Mutating a nanobody against a bacterial HNH domain-containing protein

The nanobody covers a largely helical surface of its target, a bacterial HNH domain-containing protein. Hydrophobic side chains on the helices are bordered by loops and short strands that offer charged residues and exposed backbone.

Target: MAYKNIEDRKAASKRHYYANKLKYLERNQKYRKYIKDLVRDIKEKTPCADCGVNYPYYVMDFDHLENQEKSNIISFFAQTGRVGALKLELAKCEVVCSNCHRARTHKRLE

Starting nanobody: DVQLQESGGGSVQAGGSLTLSCTASGLNVINLLMGWYRQAPGKERELIATIVPYGITIYKDSVQGRFIITRDNTGDNTKSTVTLQMNRLKPEDTAVYYCNTEHRSRGEETWGQGTRVTVSS

Here is the predicted structure of the unmutated complex.
Amino acid sequence: MAYKNIEDRKAASKRHYYANKLKYLERNQKYRKYIKDLVRDIKEKTPCADCGVNYPYYVMDFDHLENQEKSNIISFFAQTGRVGALKLELAKCEVVCSNCHRARTHKRLE
Amino acid sequence: DVQLQESGGGSVQAGGSLTLSCTASGLNVINLLMGWYRQAPGKERELIATIVPYGITIYKDSVQGRFIITRDNTGDNTKSTVTLQMNRLKPEDTAVYYCNTEHRSRGEETWGQGTRVTVSS
Repeated sequence: MAYKNIEDRKAASKRHYYANKLKYLERNQKYRKYIKDLVRDIKEKTPCADCGVNYPYYVMDFDHLENQEKSNIISFFAQTGRVGALKLELAKCEVVCSNCHRARTHKRLE
Repeated sequence: DVQLQESGGGSVQAGGSLTLSCTASGLNVINLLMGWYRQAPGKERELIATIVPYGITIYKDSVQGRFIITRDNTGDNTKSTVTLQMNRLKPEDTAVYYCNTEHRSRGEETWGQGTRVTVSS
């Protein structure tokens, strides 16, 4: 009696797990597509901050800038709480082409 | 060396609309942070609307839903124009409005001369 009830409970819990897992995977796939499309769109529309040239998205990088907390505009953006963490972090970045990004990285190590 | 040119402003009755414009000129100006501040008589200058990188707009609560900020860039990346459409204006919107830019890497700011907006009740 108790052992049979335990096996029934395990079976029900397993069914609930797999039903919820599919919904979770679908949500994650939509979110990954959203991020991918957002990142690609930004890179395609934004010229390199250093050389000013527009390149295909696969040539462009996000370069994370230091000391962005000193910006009144970035601080205002952060304080409103109306945007997600991804957009806040992107707001702290510049778009640079691969060559300029490598040059920036080298200068920072000197 | 960023140069700002502001236009628009003036006097309007409560409930009316005005459009402010600010054009930034220089090298790679489309990567600047840009926003609008205002300073009412006897008050400190406050940031009220900004368009952060990649087209995200943020507003102070007092203007949310009434003001619309947009940004247009030239294809050669030497000019960027930010427009503030101000709708359903109230007497408390009376202030001098300033365009502001921030350089991303250097943190340097450039300010417009200020544009007076007067809203009569």

Residues are numbered sequentially along each chain, without an antibody numbering scheme. All structures and binding changes described here are computed predictions, not observations. Each mutant is made from, and compared with, the baseline: the best design so far.

1. I58M, in CDR2, leaves predicted binding about the same. The binder's Ile58 rests against target residues Phe76, Phe77, Thr80 and Val83. Methionine keeps these contacts and reaches the target's Arg82, although the binder's Gln64 loses its hydrogen bond to that arginine. One nonpolar side chain seems to serve as well as the other, and the baseline stands.

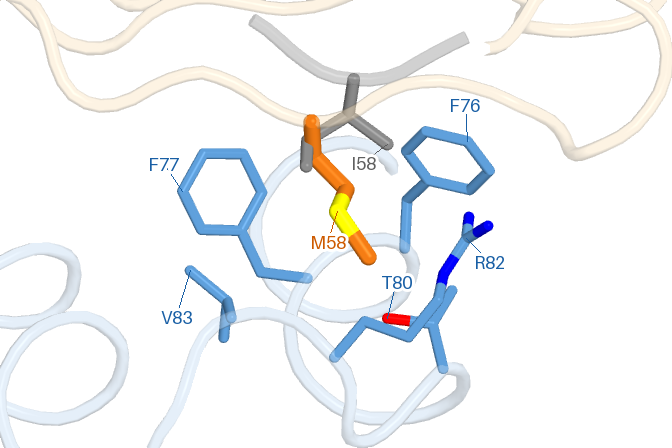
I58M beside target Phe76, Phe77, Thr80, Arg82 and Val83, with the old side chain gray, the new one orange and target residues blue. Here and below, any dashes link polar atoms that lie close in one sampled model; some don't hold up in repeat predictions, and the text doesn't count them.

2. R104Y, in CDR3, is predicted to weaken binding. The binder's Arg104 lies against the target's Leu65 and Glu94 and hydrogen-bonds to the backbone of Ala91 and Cys93, while its own backbone bonds to target Gln68. The mutant cannot be placed reliably on the target. A rigid, neutral ring is probably a poor substitute for a flexible, charged chain, and arginine stays.

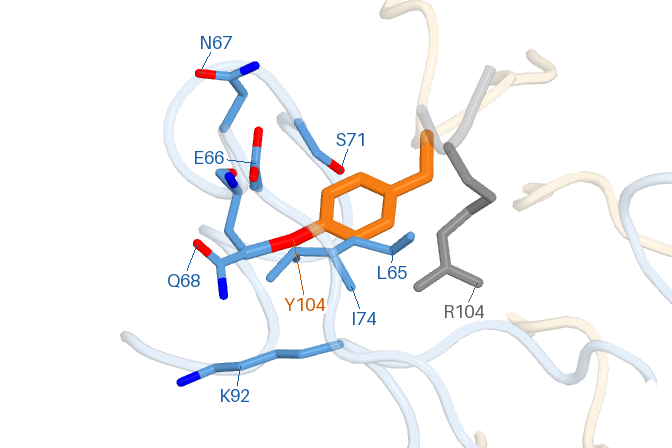
R104Y with target residues including Leu65, Gln68, Ser71 and Lys92.

3. E108I, also in CDR3, has no appreciable predicted effect. Neither glutamate nor isoleucine makes lasting contact with the target, which probably explains why the charge can be removed so freely. The mutation is not kept.

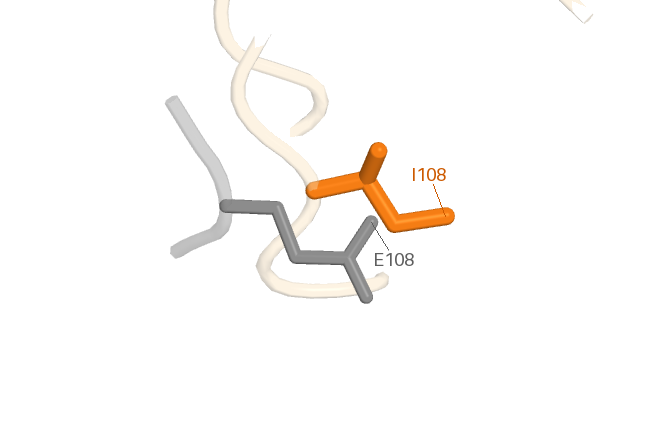
E108I, with no target residue near enough to be drawn.

4. N100G is predicted to be tolerated, without a gain. The binder's Asn100, in CDR3, only grazes target Ile73, so glycine has little contact to give up. Elsewhere, the binder's Asn28 loses a hydrogen bond to the backbone of target Ala49. The baseline is unchanged.

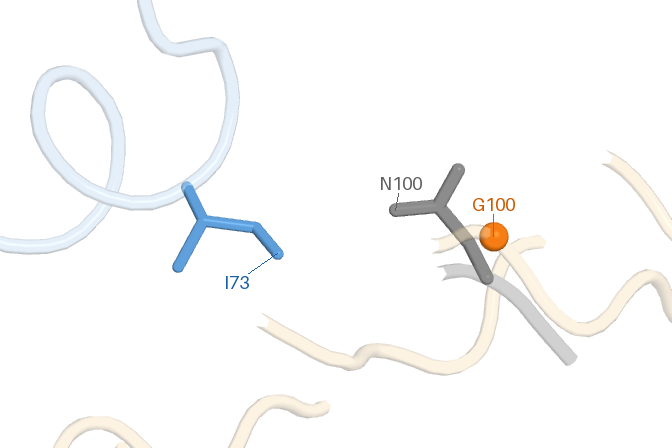
N100G near target Ile73.

5. R104S is disfavored by the calculation, and no dependable binding pose emerges. Serine can form hydrogen bonds, but is probably too short to lie along the target's Leu65 and reach the backbone of Ala91 and Cys93 as arginine does. It also lacks the positive charge. The binder retains Arg104.

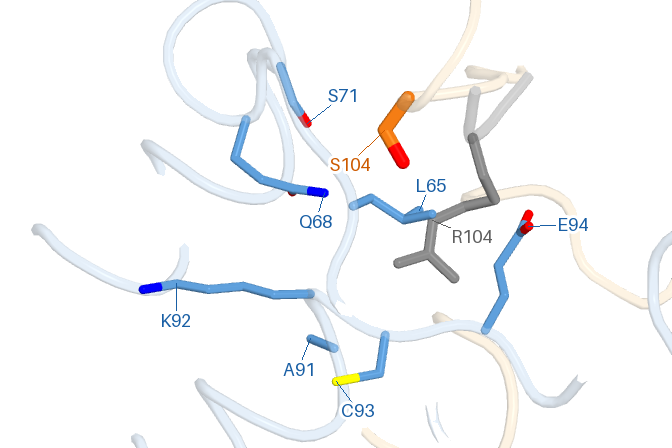
R104S with target residues including Leu65, Gln68, Ala91, Cys93 and Glu94.

6. With Y59R, in CDR2, predicted binding is essentially unchanged. The binder's Tyr59 merely brushes target Phe76 and Arg82, and arginine finds no consistent partner. The binder's Gln64 and Arg104 lose some contacts, at no evident cost. Tyrosine remains.

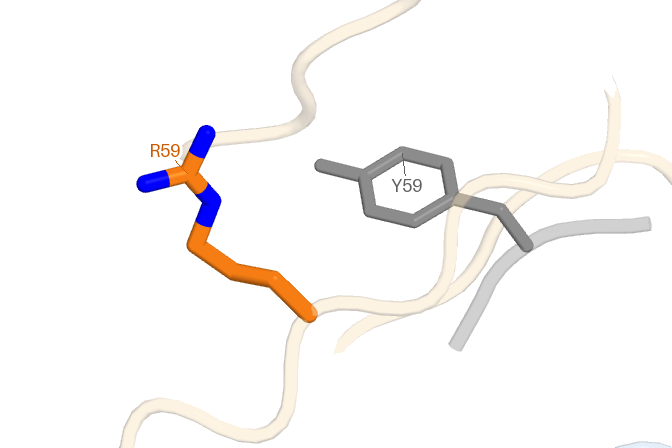
Y59R, with the old binder laid onto the new pose and no target residue close enough to draw.

7. I58D is predicted to strengthen binding. Aspartate preserves isoleucine's contacts with the target's Phe76, Phe77, Thr80 and Val83, and adds a hydrogen bond to Thr80 and a salt bridge with Arg82. The gain probably comes from satisfying these polar groups at the edge of the hydrophobic patch, which neither isoleucine nor methionine can do. This mutant becomes the baseline.

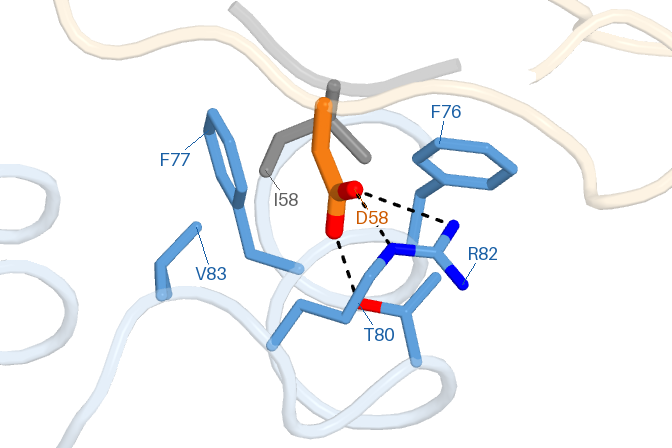
I58D among target Phe76, Phe77, Thr80, Arg82 and Val83.

8. Y54D, in CDR2, is predicted to be severely damaging. The binder's Tyr54 nestles among target Ile42, Leu90 and Val95 and hydrogen-bonds to the backbone of Cys93. With aspartate, the pose becomes uncertain. A short, charged side chain would leave this hydrophobic pocket poorly filled and be costly to strip of water, which may explain the large loss. The mutation is discarded.

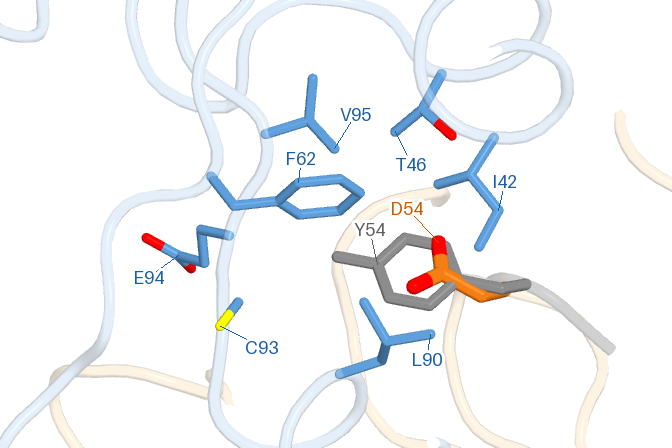
Y54D laid onto the earlier design's pose, with target residues including Ile42, Phe62, Leu90 and Val95.

9. The predicted effect of N31I, in CDR1, is neutral. Asparagine touches target Ala49, while isoleucine also touches Pro47, and the pose shifts. The binder's His103 gains a hydrogen bond to the backbone of target Ala49, but its Asn28 loses one, and its Leu33 leaves target Ile73 and Ile74. These and other changes appear to cancel, so the baseline holds.

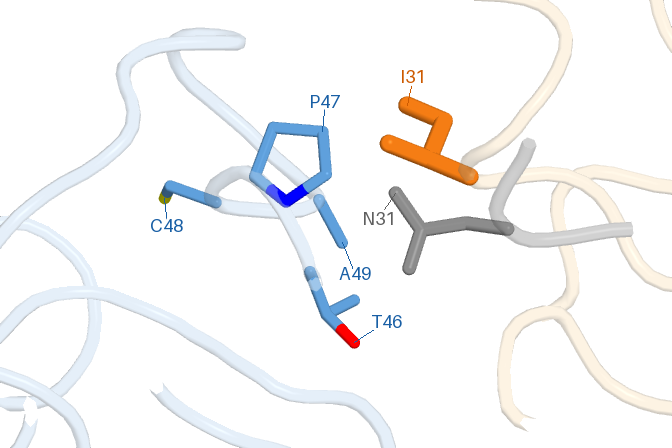
N31I beside target Thr46, Pro47, Cys48 and Ala49.

10. D58N makes little difference to predicted binding. Asparagine keeps the hydrogen bond to target Thr80, replaces the Arg82 salt bridge with a hydrogen bond, and bonds to the backbone of Phe76. This suggests that a compact polar group matters more here than a negative charge. The binder carries Asp58 forward.

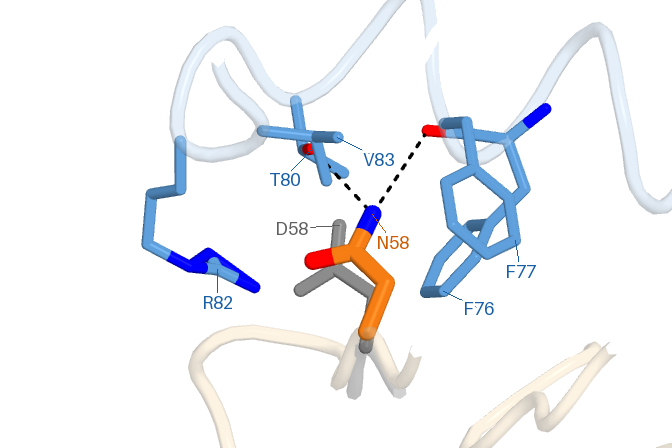
D58N among target Phe76, Phe77, Thr80, Arg82 and Val83.

11. T57L, in CDR2, is favored by the calculation. Threonine and leucine both make only glancing contact with target Phe77 and Val83, so direct contacts do not explain the result. Nearby, the binder's Tyr54 gains contact with target Phe62 and a hydrogen bond to the backbone of Val95, and its Ile56 reaches target Ala91, although its Asp58 loses touch with target Phe76. Leucine may subtly reseat the loop. It joins Asp58 in the new baseline.

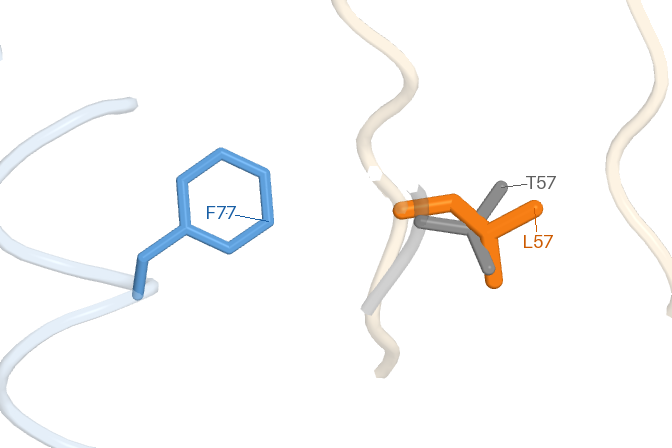
T57L near target Phe77.

12. For R104V, predicted binding is weaker. Valine still touches the target's Leu65, but the hydrogen bonds to Gln68 and to the backbone of Ala91 and Cys93 disappear. Nonpolar contact alone seems insufficient at this CDR3 position, and the mutant is set aside.

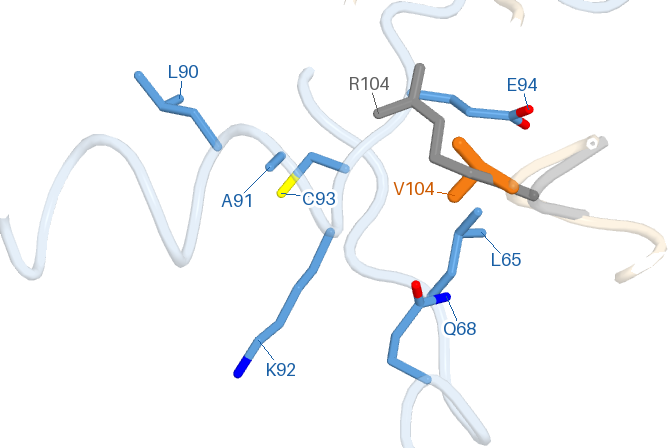
R104V with target residues including Leu65, Gln68, Ala91 and Cys93.

13. L33I, in CDR1, is predicted to be neither advantageous nor damaging. Leucine contacts target Ile73 and Ile74, whereas isoleucine, which branches closer to the backbone, contacts only Ile73. Gains elsewhere, such as a hydrogen bond from the binder's Ser105 to target Glu94, may offset the losses. Leucine is retained.

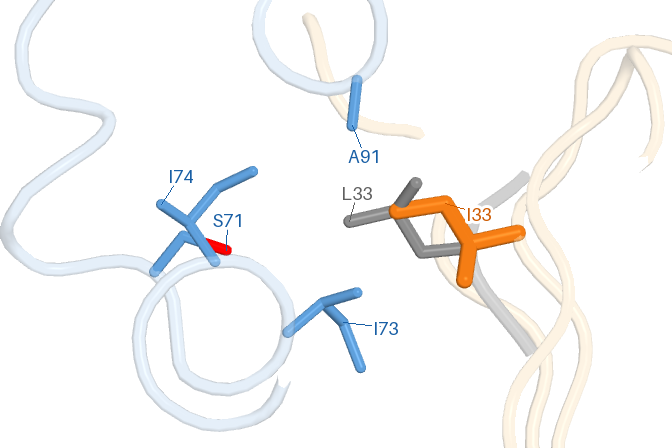
L33I with target Ser71, Ile73, Ile74 and Ala91.

14. R104K is predicted to bind about as well as the baseline. Lysine reproduces arginine's contact with target Leu65 and its hydrogen bonds to Gln68 and the backbone of Ala91 and Cys93, and also touches Glu94. Set beside tyrosine, serine and valine, this points to a need for a long, flexible chain with a positive tip. Arginine stays, since lysine offers no advantage.

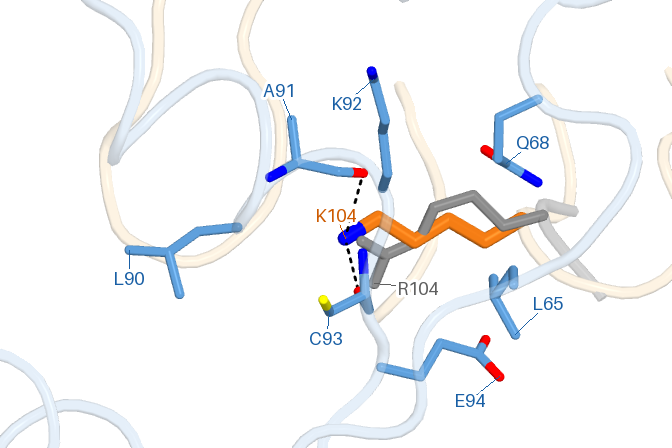
R104K with target residues including Leu65, Gln68, Ala91, Cys93 and Glu94.

15. The predicted effect of Y59I is strongly negative. In this baseline, the backbone of the binder's Tyr59 hydrogen-bonds to target Arg82. With isoleucine that bond is gone and the pose shifts, separating the binder's Asn28 from target Ala49 and its Leu33 from target Ile73, though other contacts form. Arginine was tolerated here in an earlier baseline, so isoleucine's branching near the backbone may be the problem, but the contacts do not settle this. The mutation is dropped.

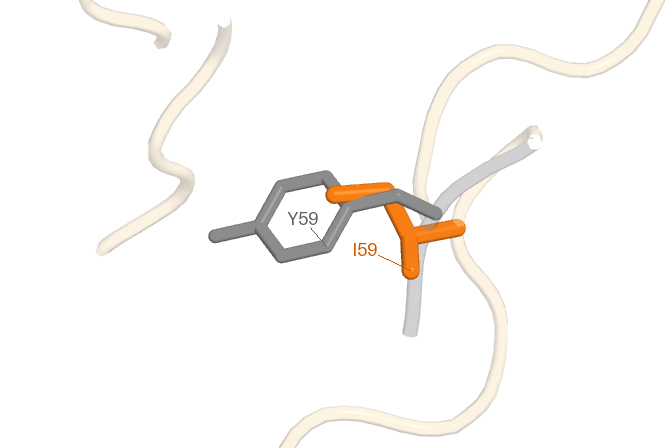
Y59I, with the old binder laid onto the new pose and no target residue close enough to draw.

16. With Y54M, predicted binding is stronger. Methionine keeps tyrosine's contacts with target Ile42, Phe62 and Leu90 and settles against Cys93, giving up Thr46, Val95 and the hydrogen bonds to the target backbone. Elsewhere, the binder's Asn31 takes over from Asn28 in bonding to the backbone of target Ala49. Taken with Y54D, this suggests that the pocket rewards hydrophobic fit more than polar bonds, and that a flexible chain fits especially well. The mutation is kept.

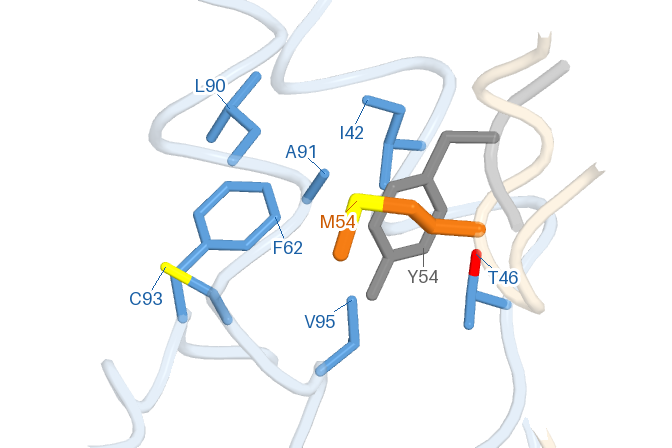
Y54M among target residues including Ile42, Phe62, Leu90, Cys93 and Val95.

The best design overall combines I58D, T57L and Y54M, all in CDR2. It is predicted to bind far more strongly than the starting nanobody, and its interface is modelled with confidence.

Final nanobody: DVQLQESGGGSVQAGGSLTLSCTASGLNVINLLMGWYRQAPGKERELIATIVPMGILDYKDSVQGRFIITRDNTGDNTKSTVTLQMNRLKPEDTAVYYCNTEHRSRGEETWGQGTRVTVSS

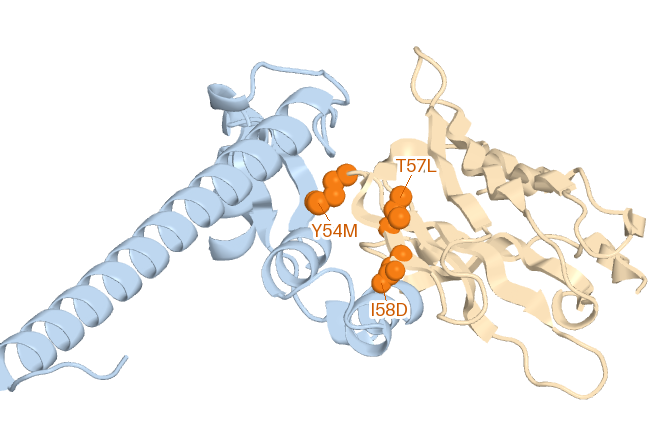
The final complex, with the target pale blue, the binder pale orange and side chains that differ from the start shown as orange spheres.

The predictions favor a binder that covers this target's hydrophobic surfaces and matches the polar groups around them. Binder position 54 does best with methionine in the pocket lined by target Ile42, Phe62 and Leu90. Position 58 prefers a short polar side chain, aspartate or asparagine, to engage target Thr80 and Arg82. Position 104 calls for arginine or lysine to reach past target Leu65 to the backbone around Ala91. Leucine is favored at 57, perhaps indirectly.

The binder's Leu33, Leu47, Thr50, Val52 and Ile56 together cover the target's Ile73, Ile74, Phe76 and Phe77, while its Asp61 and Glu102 make polar contacts with target Arg82 and Ser71, respectively. Of these, only Leu33 was varied. The substitutions tried at binder positions 31, 33, 100 and 108 make little predicted difference. The calculations argue against aspartate at 54, isoleucine at 59, and short or aromatic neutral side chains at 104.